Interviewer: The target is a cytosolic protein from bacteria, and the sequence may cover just one domain of it.
Target sequence: MDHANIGDFTRNPRTGEISKMSGGGHGQDNIDFLEQNGIEYNIELTYPNGVRVGNVPGHKSKGKRTGTGQAWFPETWTKEDIRKSGEYVANMPDHVNVADGVTIFGEYNGVRVGVIKTNGEIGTIFPDDMMQP
Starting binder, a nanobody: QVQLVESGGRLVQTGGSLRLSCAASGDTSSIIGLGWFRQAPGKEREFVAAIDLATGSTYYADSVAGRFTISRDNAKNTVALQMNSLKPEDTAIYYCAAKVPLPYGGSALYWGQGTQVTVSS

Modelled complex:
């Protein structure tokens, strides 16, 4: 759950200090952590339901450094809301037999949520960047 | 390497109709969603409509629901937006967008150059 909410970060091997965001990080706790550590992020689009879309220029993954490669759940969503949304989407009847690595989508509490399974379990939970209600 | 080209924007009268088109080219096999956003002067870009290419489901902003229809031609990499009952507040640059999955989850949106729609009162 920390992957989807606060995200993953590399560390400077010399000092042990936080270096680059490397994955996940779709909750407000990610944004709070980025600000706390002086890591730049940009919001390019905010949906009426509170989903935010943008980028993290210092991200390890090139696709998330500019434009709209990173999305965040609404500010009011907690780690538990994110977890429940992923479980809800993964357990929808049409999704129960979907293979690992295939992105599945569902709506939870007014947010369109994407899920990717890994080894039959929830691996990735993120808000959709295009089709929010 | 997705390219999107919008067409069809023009000046129309209030109550009129207009059809926008968007042609996708390049690596189109990775596209999982197509849609439209718009941006009026001095405002943020906002969602208008989208179609999920896996399910065929369509999505609309509340402000356009019942007036606009998004459709896809499966034999062409083209998405269209039929706009009926146009209002002055629909005046904006309309951008086509393609949703492409990123490794390890999430997606990125690729944008066209935009086409201007102006609705006269």
């Amino acid at each position: 759950m920390d992957h989807a909410n606060i995200g993953d970060f590399t560390r400077n091997p010399r000092t042990g200090e936080i270096s680059k965001m490397s994955g996940g990080g779709h909750g407000q706790d990610n944004i709070d952590f980025l600000e706390q550590n002086g890591i730049e992020y940009n919001i390019e689009l905010t949906y009426p339901n509170g989903v935010r879309v943008g980028n993290v220029p210092g991200h390890k993954s090139k696709g998330k450094r500019t434009g709209t490669g990173q999305a965040w759940f609404p500010e009011t969503w907690t780690k538990e809301d994110i977890r429940k949304s992923g479980e809800y989407v993964a357990n929808m009847p049409d999704h129960v037999n979907v293979a690992d690595g295939v992105t599945i989508f569902g709506e939870y509490n007014g947010v369109r949520v994407g899920v990717i399974k890994t080894n039959g379990e929830i691996g990735t939970i993120f808000p959709d960047d295009m089709m929010q209600p | 390497q997705v390219q999107l080209v919008e067409s069809g924007g023009r000046l129309v009268q209030t109550g009129g109709s207009l059809r926008l088109s968007c042609a996708a080219s390049g690596d189109t096999s990775s596209i999982i969603g197509l849609g439209w956003f718009r941006q009026a002067p001095g405002k943020e870009r906002e969602f208008v409509a989208a179609i999920d290419l896996a399910t065929g489901s369509t999505y609309y902003a509340d402000s356009v629901a019942g007036r606009f229809t998004i459709s896809r031609d499966n034999a062409k990499n083209t998405v269209a937006l039929q706009m009926n009952s146009l209002k002055p507040e629909d005046t904006a640059i309309y951008y086509c967008a393609a949703k492409v999955p990123l490794p390890y989850g999430g997606s990125a949106l690729y944008w066209g150059q935009g086409t201007q729609v102006t609705v006269s009162s």
Both chains are numbered sequentially from the first residue shown. Every structure here is computed, and so is every binding effect we discuss: none has been measured. The starting design serves as the first template. I need a binder at least as good as that. The first step is a single mutation in CDR3, leucine in place of Lys99. Does it clear the bar?

Designer: No, it is predicted to fall short, so the template stays as it is. In the template, Lys99 forms a salt bridge with the target's Asp128 and packs against the target's Met130, although it also sits near Arg112, a like charge. Leu99 packs against Asp129 and Met130 instead. Elsewhere, the binder's Ile32 gains packing on the target's Phe105, but the binder's Ser107 loses its hydrogen bond to Asp129. A likely reason for the drop is that leucine has no charge to pair with Asp128.

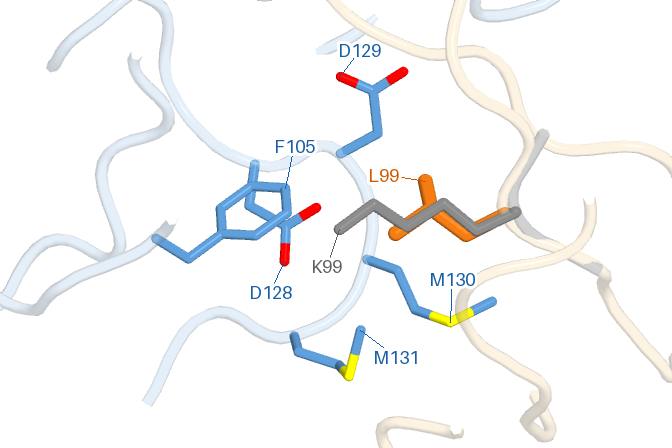
Leucine in place of Lys99, with the old side chain in gray, the new one in orange and target residues Phe105, Asp128, Asp129, Met130 and Met131 in blue. The close-ups each come from a single predicted structure, whose polar contacts are dashed; the text counts only contacts that most of the models share.

Interviewer: Next, also in CDR3, leucine in place of Ala108. Is this mutation harmful or helpful?

Designer: Neither, apparently: predicted binding stays about the same, and the template is kept. Ala108 makes only faint contact with the target's Thr68 and Asp129. Leu108 reaches more residues, adding Gly63, Thr66 and Gly69, but each touch is just as light. The extra size seems to find nothing to press against firmly.

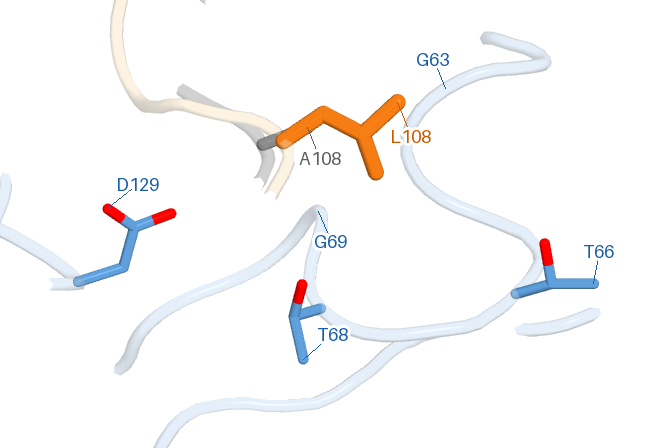
Leucine in place of Ala108, shown with target residues Gly63, Thr66, Thr68, Gly69 and Asp129.

Interviewer: The neighboring position is Ser107, and this step puts glycine there. Is binding gained or reduced?

Designer: Reduced, according to the prediction, and the mutation is dropped. Ser107 hydrogen-bonds to the target's Asp129. Gly107 only grazes Thr68, Gly69 and Asp129. The binder's Lys99 picks up a salt bridge with Asp129, yet that doesn't make up the difference. The probable cause is the loss of serine's polar side chain, since glycine has none to offer the aspartate.

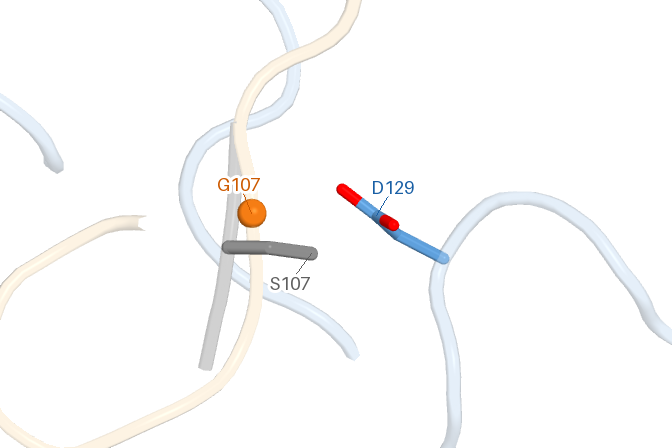
Glycine in place of Ser107, shown with target residue Asp129.

Interviewer: Staying in CDR3, explain what aspartate in place of Gly105 does to the binding of the binder.

Designer: It enhances predicted binding, and the design carrying Asp105 becomes the new template. Gly105 merely brushes the target's Lys64 and Ile116. The side chain of Asp105 forms a salt bridge with Lys64 and hydrogen bonds to His26 and to the backbone of Gly24. The residue also packs on Lys64 and Thr124, while its own backbone hydrogen-bonds to Lys64. Opposite charges meeting at Lys64 are a natural explanation.

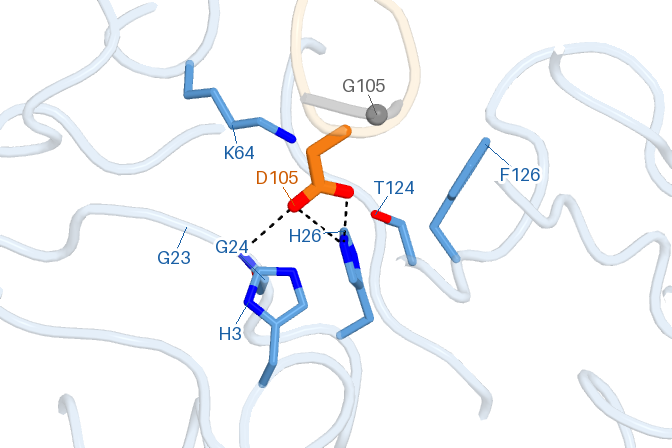
Aspartate in place of Gly105, shown with target residues His3, Gly23, Gly24, His26, Lys64, Thr124 and Phe126.

Interviewer: Now three mutations at once: serine in place of Gly35 in CDR1, and, in CDR2, aspartate in place of both Ile51 and Tyr59. Does this variant at least equal the template?

Designer: No, it falls far short in the prediction, and all three mutations are discarded. In the template, Gly35 lightly touches the target's Met130, Ile51 lightly touches Met131, and Tyr59 packs on Met131. With the mutations in place, the model cannot settle on a reliable position for any of the three residues, so there are no new contacts to interpret. Two acidic groups replacing nonpolar surface near a methionine may be part of the problem, but the step can't say which mutation matters most.

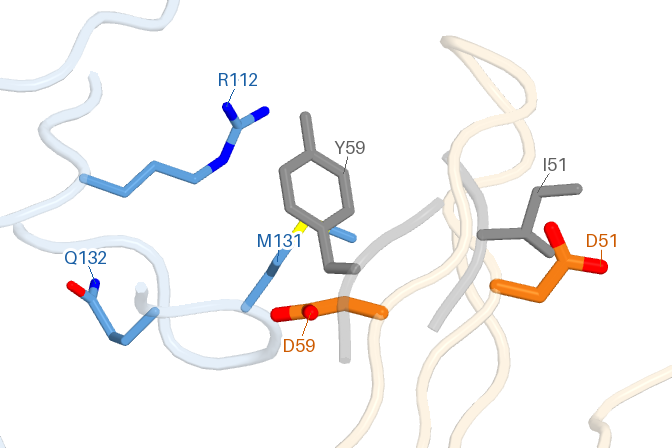
Aspartate in place of Tyr59 and of Ile51, shown with target residues Arg112, Met131 and Gln132.

Interviewer: The next step also touches CDR2, with arginine in place of Ser57. Harmful or helpful?

Designer: Neither, apparently. The predicted binding is about level with the template, which remains unchanged. Ser57 has no lasting contact with the target, and Arg57 has none either. A longer, charged side chain that finds no partner would be expected to change little.

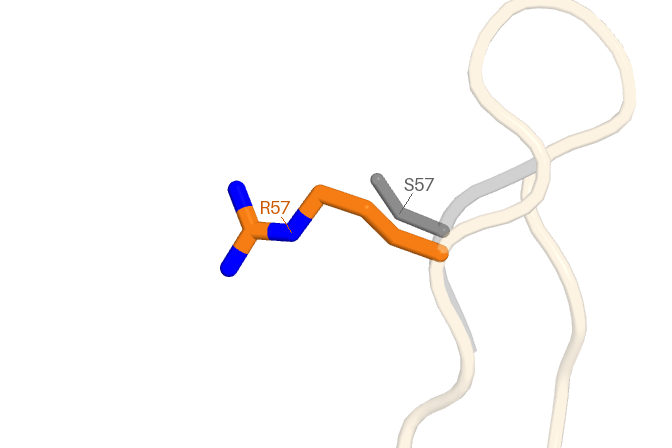
Arginine in place of Ser57, with no target residue close enough to be drawn.

Interviewer: Three mutations in CDR3 follow: glutamate in place of Ala97, methionine in place of Ala98 and threonine in place of Leu109. Is binding gained or reduced?

Designer: Reduced, and by a wide margin in the prediction, so the template stands. On paper, the contacts look busy. Glu97 hydrogen-bonds to the target's Thr68 and packs on Met130, where Ala97 only touched Met130. Met98 grazes Met130, just as Ala98 did. Thr109 hydrogen-bonds to Thr68, both to its side chain and to its backbone, and packs on it.

There are new contacts farther off too: the binder's Arg45 pairs with the target's Glu44, Ala108 packs on Gly63, and Trp111 packs on Gly67. Against that, Leu109's packing on Asp129 and Met130 is gone, as is the salt bridge from the binder's Asp105 to Lys64. Those losses may weigh heavily, but the contacts don't fully account for so large a drop, and the three mutations can't be separated.

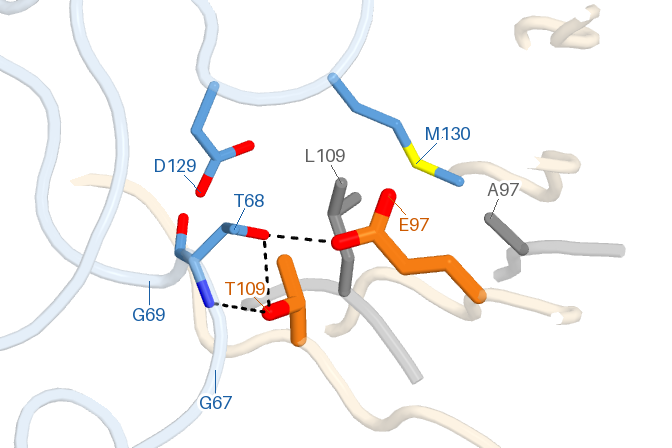
Threonine in place of Leu109 and glutamate in place of Ala97, shown with target residues Gly67, Thr68, Gly69, Asp129 and Met130.

Interviewer: Another triple: alanine in place of Gly33 in CDR1, with tryptophan in place of Asp105 and isoleucine in place of Leu109 in CDR3. Explain what it does to the binding.

Designer: It impairs predicted binding severely, and none of it is kept. In the template, Gly33 lightly touches the target's Met130 and Met131. Asp105 holds Lys64 through its salt bridge, and Leu109 packs on Thr68, Asp129 and Met130. In the variant, none of the three new residues has a trustworthy placement. Tryptophan is large and can't supply the charge that pairs with Lys64, which may contribute, but the blame can't be divided among the three.

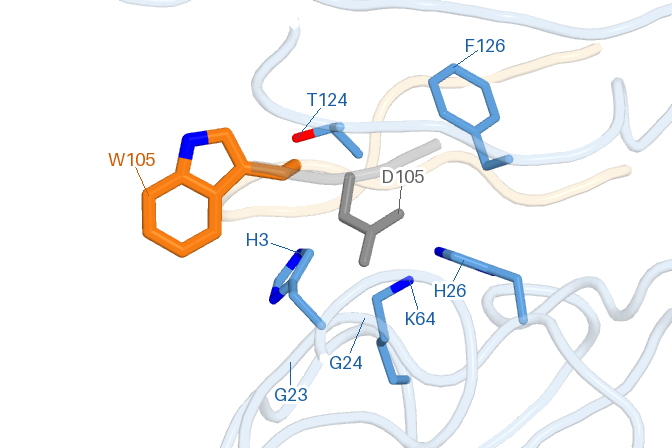
Tryptophan in place of Asp105, shown with target residues His3, Gly23, Gly24, His26, Lys64, Thr124 and Phe126.

Interviewer: Back to a single mutation in CDR2: leucine in place of Asp52. Does it match or beat the template?

Designer: No, it is predicted to bind less well, and Asp52 stays. Asp52 forms a salt bridge with the target's Arg112 and packs on Met131. Leu52 keeps the packing but not the salt bridge. The binder's Lys99 gains a salt bridge with Asp129 and packing on Met131, which evidently isn't enough. The simplest inference is that Arg112 needs a negative charge opposite it, and leucine has none.

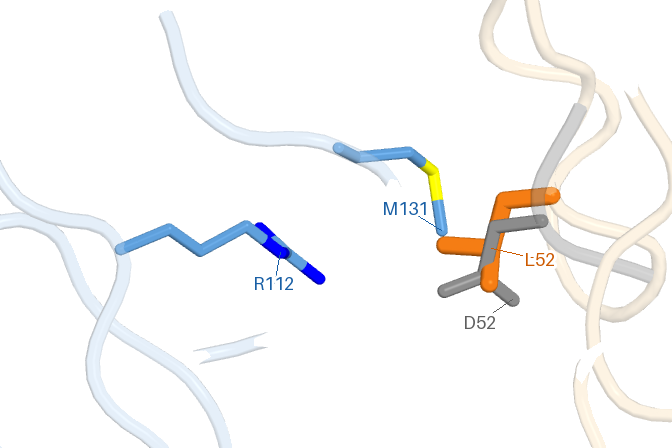
Leucine in place of Asp52, shown with target residues Arg112 and Met131.

Interviewer: In CDR1, tyrosine in place of Gly33. Is that harmful or helpful?

Designer: Harmful, apparently, with predicted binding below the template, so the glycine remains. Gly33 barely meets the target's Met130 and Met131, whereas Tyr33 packs on both. The binder's Lys99 also gains a salt bridge with Asp129. But the binder's Phe47 loses its packing on the target's Tyr47, and Leu109 loses its packing on Thr68. Perhaps the bulky ring wins its own contacts by disturbing its neighbors'.

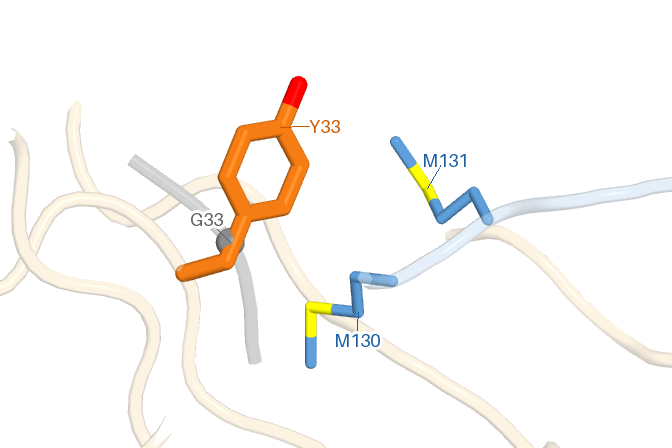
Tyrosine in place of Gly33, shown with target residues Met130 and Met131.

Interviewer: This step has three CDR3 mutations: leucine in place of Lys99, leucine in place of Asp105 and glycine in place of Ala108. Is binding gained or reduced?

Designer: Neither; it's predicted to be about unchanged, and the template is retained. Leu99 gives up the salt bridge with the target's Asp128 and packs on Asp129 and Met130. Leu105 still packs on Lys64, and its backbone still hydrogen-bonds there, but the salt bridge and the bonds to Gly24 and His26 disappear. Gly108 touches the target as faintly as Ala108 did.

The binder's Ile32 gains packing on Phe105, while Leu109 loses both its backbone hydrogen bond to Thr68 and its packing there. With so much lost, a level result is surprising. Something must compensate, and the contacts don't show clearly what.

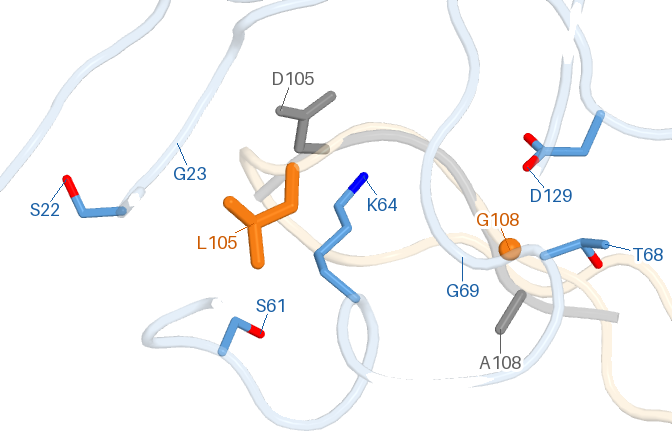
Leucine in place of Asp105 and glycine in place of Ala108, shown with target residues Ser22, Gly23, Ser61, Lys64, Thr68, Gly69 and Asp129.

Interviewer: Explain what histidine in place of Ala108 does on its own.

Designer: It leaves predicted binding about the same, and the template doesn't change. Ala108 has faint contacts with the target's Gly63, Thr68, Gly69 and Asp129. The side chain of His108 makes a hydrogen bond to the backbone of Gly63 instead. One polar contact seems to be worth roughly what those light touches were.

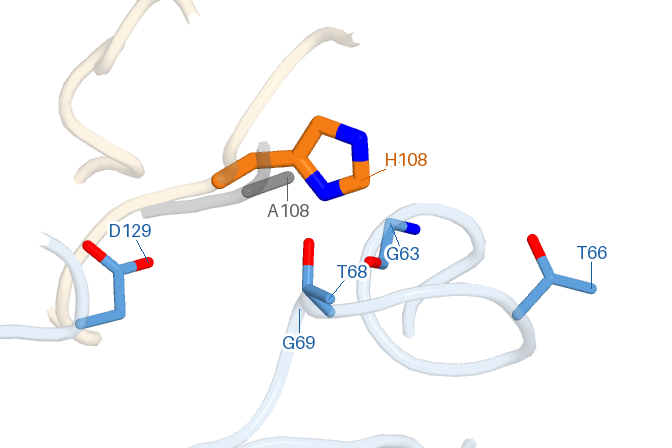
Histidine in place of Ala108, shown with target residues Gly63, Thr66, Thr68, Gly69 and Asp129.

Interviewer: Aspartate in place of Tyr59, in CDR2, now comes by itself. Is the variant at least as good as the template?

Designer: No, the prediction puts it below, and Tyr59 is kept. Tyr59 packs on the target's Met131. Asp59 only skims Met131 and Gln132, and no salt bridge with nearby Arg112 appears. The binder's Asp105 gains packing on Gly23, without rescuing the result. A small, charged side chain is likely a poor substitute for an aromatic ring against methionine. This mutation is therefore unfavorable alone, though the drop is smaller than in the earlier triple that contained it.

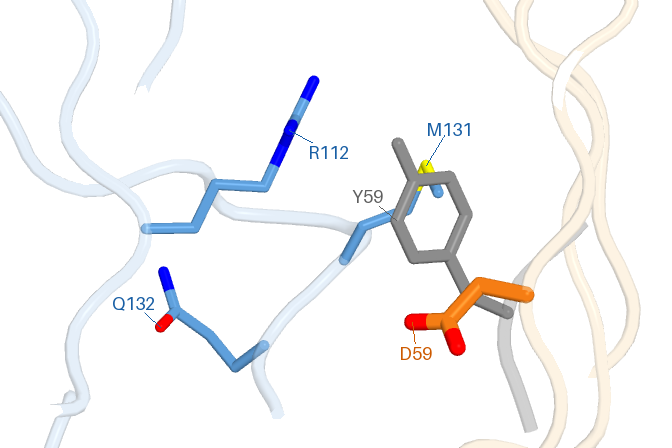
Aspartate in place of Tyr59, shown with target residues Arg112, Met131 and Gln132.

Interviewer: Position 107 again, this time with arginine in place of Ser107. Harmful or helpful?

Designer: Harmful, apparently, and strongly so in the prediction. The template keeps its serine. Ser107 hydrogen-bonds to the target's Asp129, but the model finds no dependable placement for Arg107. Opposite charges might have suggested a good match with Asp129. Arginine's size is the likelier obstacle, though without a clear position that remains a guess.

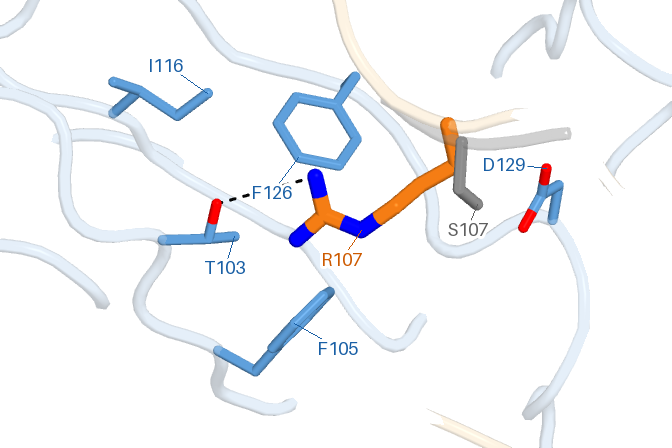
Arginine in place of Ser107, shown with target residues Thr103, Phe105, Ile116, Phe126 and Asp129.

Interviewer: Three mutations together: arginine in place of Ser57 in CDR2, with leucine in place of Lys99 and threonine in place of Ser107 in CDR3. Is binding gained or reduced?

Designer: Gained, according to the prediction, and all three mutations enter the template. Arg57 now forms a salt bridge with the target's Glu107, a contact it lacked when tried alone. Leu99 trades the salt bridge with Asp128 for packing on Asp129 and Met130. Thr107 keeps the hydrogen bond to Asp129. The binder's Ile32 gains packing on Phe105, and Phe37 gains packing on Tyr47. The new pairing of opposite charges at Glu107 may help, but the gain belongs to the set. Lys99 to leucine was unfavorable alone in the starting design, so its effect seems to depend on its surroundings.

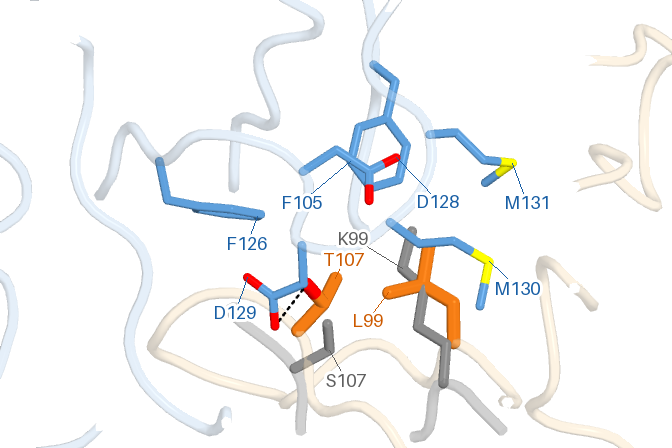
Leucine in place of Lys99 and threonine in place of Ser107, shown with target residues Phe105, Phe126, Asp128, Asp129, Met130 and Met131.

Interviewer: Explain the effect of another triple: leucine in place of Ile32 in CDR1, with leucine in place of Tyr104 and glycine in place of Ala108 in CDR3.

Designer: It enhances predicted binding, and all three mutations join the template. Ile32 packs on the target's Phe105, and Leu32 packs on Thr103 as well. Tyr104's light touches on Ile116 and Thr124 give way to an equally light one on Ser61. Gly108 stays in faint contact with Asp129 and adds Thr68. The binder's Thr107 gains packing on Phe126, while Phe37 loses its packing on Tyr47. The broader nonpolar contact at position 32 is a plausible contributor, but nothing here isolates it.

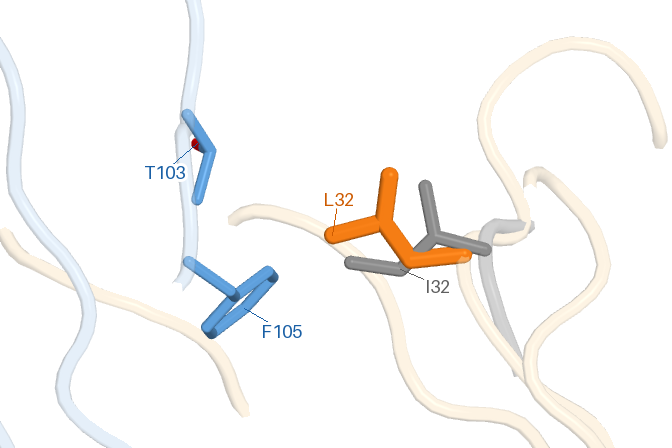
Leucine in place of Ile32, shown with target residues Thr103 and Phe105.

Interviewer: A single CDR3 mutation, glycine in place of Pro103. Does it clear the bar set by the template?

Designer: Yes, and it's predicted to surpass it, so Gly103 is carried forward. Pro103 has no steady contact with the target, and Gly103 only grazes Ile116. The changes are mostly next door: the backbone of Leu104 gains a hydrogen bond to Thr124, and Leu109 packs on Thr68. In exchange, Asp105 loses its hydrogen bonds to His26 and the backbone of Gly24. Glycine's smaller size may let the loop settle differently, though the contacts alone don't prove it.

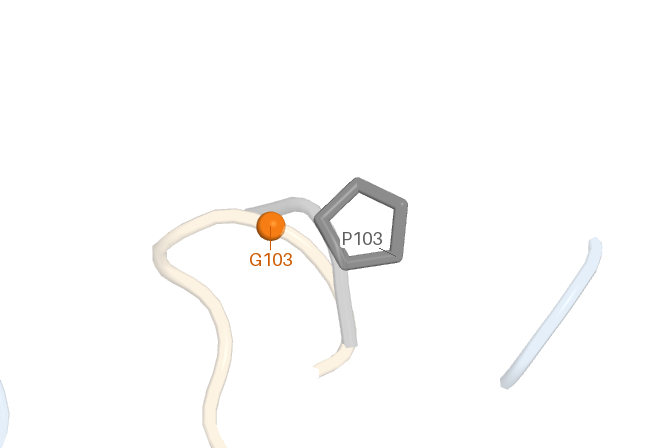
Glycine in place of Pro103, with no target residue close enough to be drawn.

Interviewer: And phenylalanine in place of Leu109, also in CDR3: harmful or helpful?

Designer: Harmful, apparently: predicted binding drops, and Leu109 stays. Both side chains pack on the same target residues, Thr68, Asp129 and Met130. What disappears is a hydrogen bond from the binder's Trp111 to Thr68. The larger ring may be crowding its neighbor.

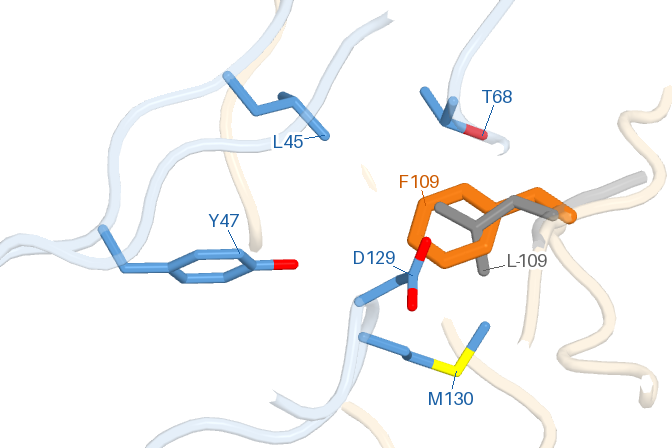
Phenylalanine in place of Leu109, shown with target residues Leu45, Tyr47, Thr68, Asp129 and Met130.

Interviewer: Which design stands as the overall best?

Designer: The template that gained Gly103. It differs from the start by Leu32, Arg57, Leu99, Gly103, Leu104, Asp105, Thr107 and Gly108, and it is predicted to bind far better than the starting design.
Final design: QVQLVESGGRLVQTGGSLRLSCAASGDTSSILGLGWFRQAPGKEREFVAAIDLATGRTYYADSVAGRFTISRDNAKNTVALQMNSLKPEDTAIYYCAALVPLGLDGTGLYWGQGTQVTVSS

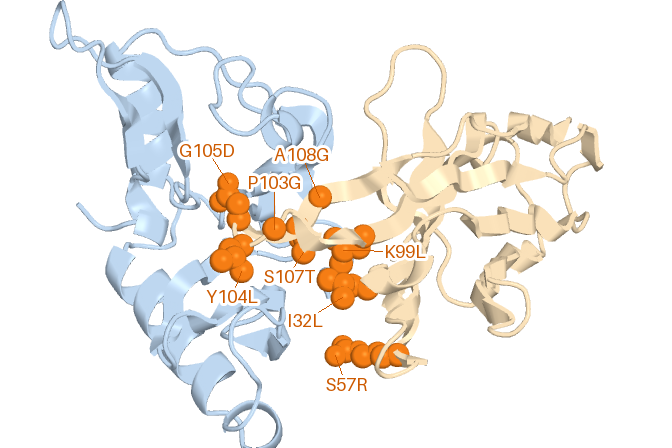
The whole final complex, with the target in pale blue, the binder in pale orange and the side chains that differ from the start as orange spheres.

Interviewer: So what does this target want from a binder?

Designer: The predictions favor charges placed opposite the target's own. Asp52 faces Arg112, and replacing it with leucine costs predicted binding. Asp105 faces Lys64 and improves on glycine by itself, although a triple with leucine there drew level. Arg57 can reach Glu107, but it helped only in company.

Around Met130 and Met131, nonpolar and aromatic surface is favored. Tyr59 should stay aromatic rather than become aspartate. Leu109 looks well sized: phenylalanine is worse alone, while threonine and isoleucine appeared only in triples that failed badly in the prediction. Leu99 works in the final setting, not in the original one. Leu32 packs on Phe105, and the framework's Phe37 and Phe47 cover Leu45, Tyr47 and Met130, though neither phenylalanine was varied.

Position 107 favors a small side chain with a hydroxyl group, which can bond to Asp129. Glycine is worse and arginine much worse, while threonine has been tested only within a successful triple. Position 108 is forgiving, and glycine is favored over proline at 103.

The things to avoid are bulk at positions 33 and 107, the loss of the negative charge at 52, and the assumption that more contacts mean better binding. Tyr33 gained packing and still scored as a weaker binder in the prediction.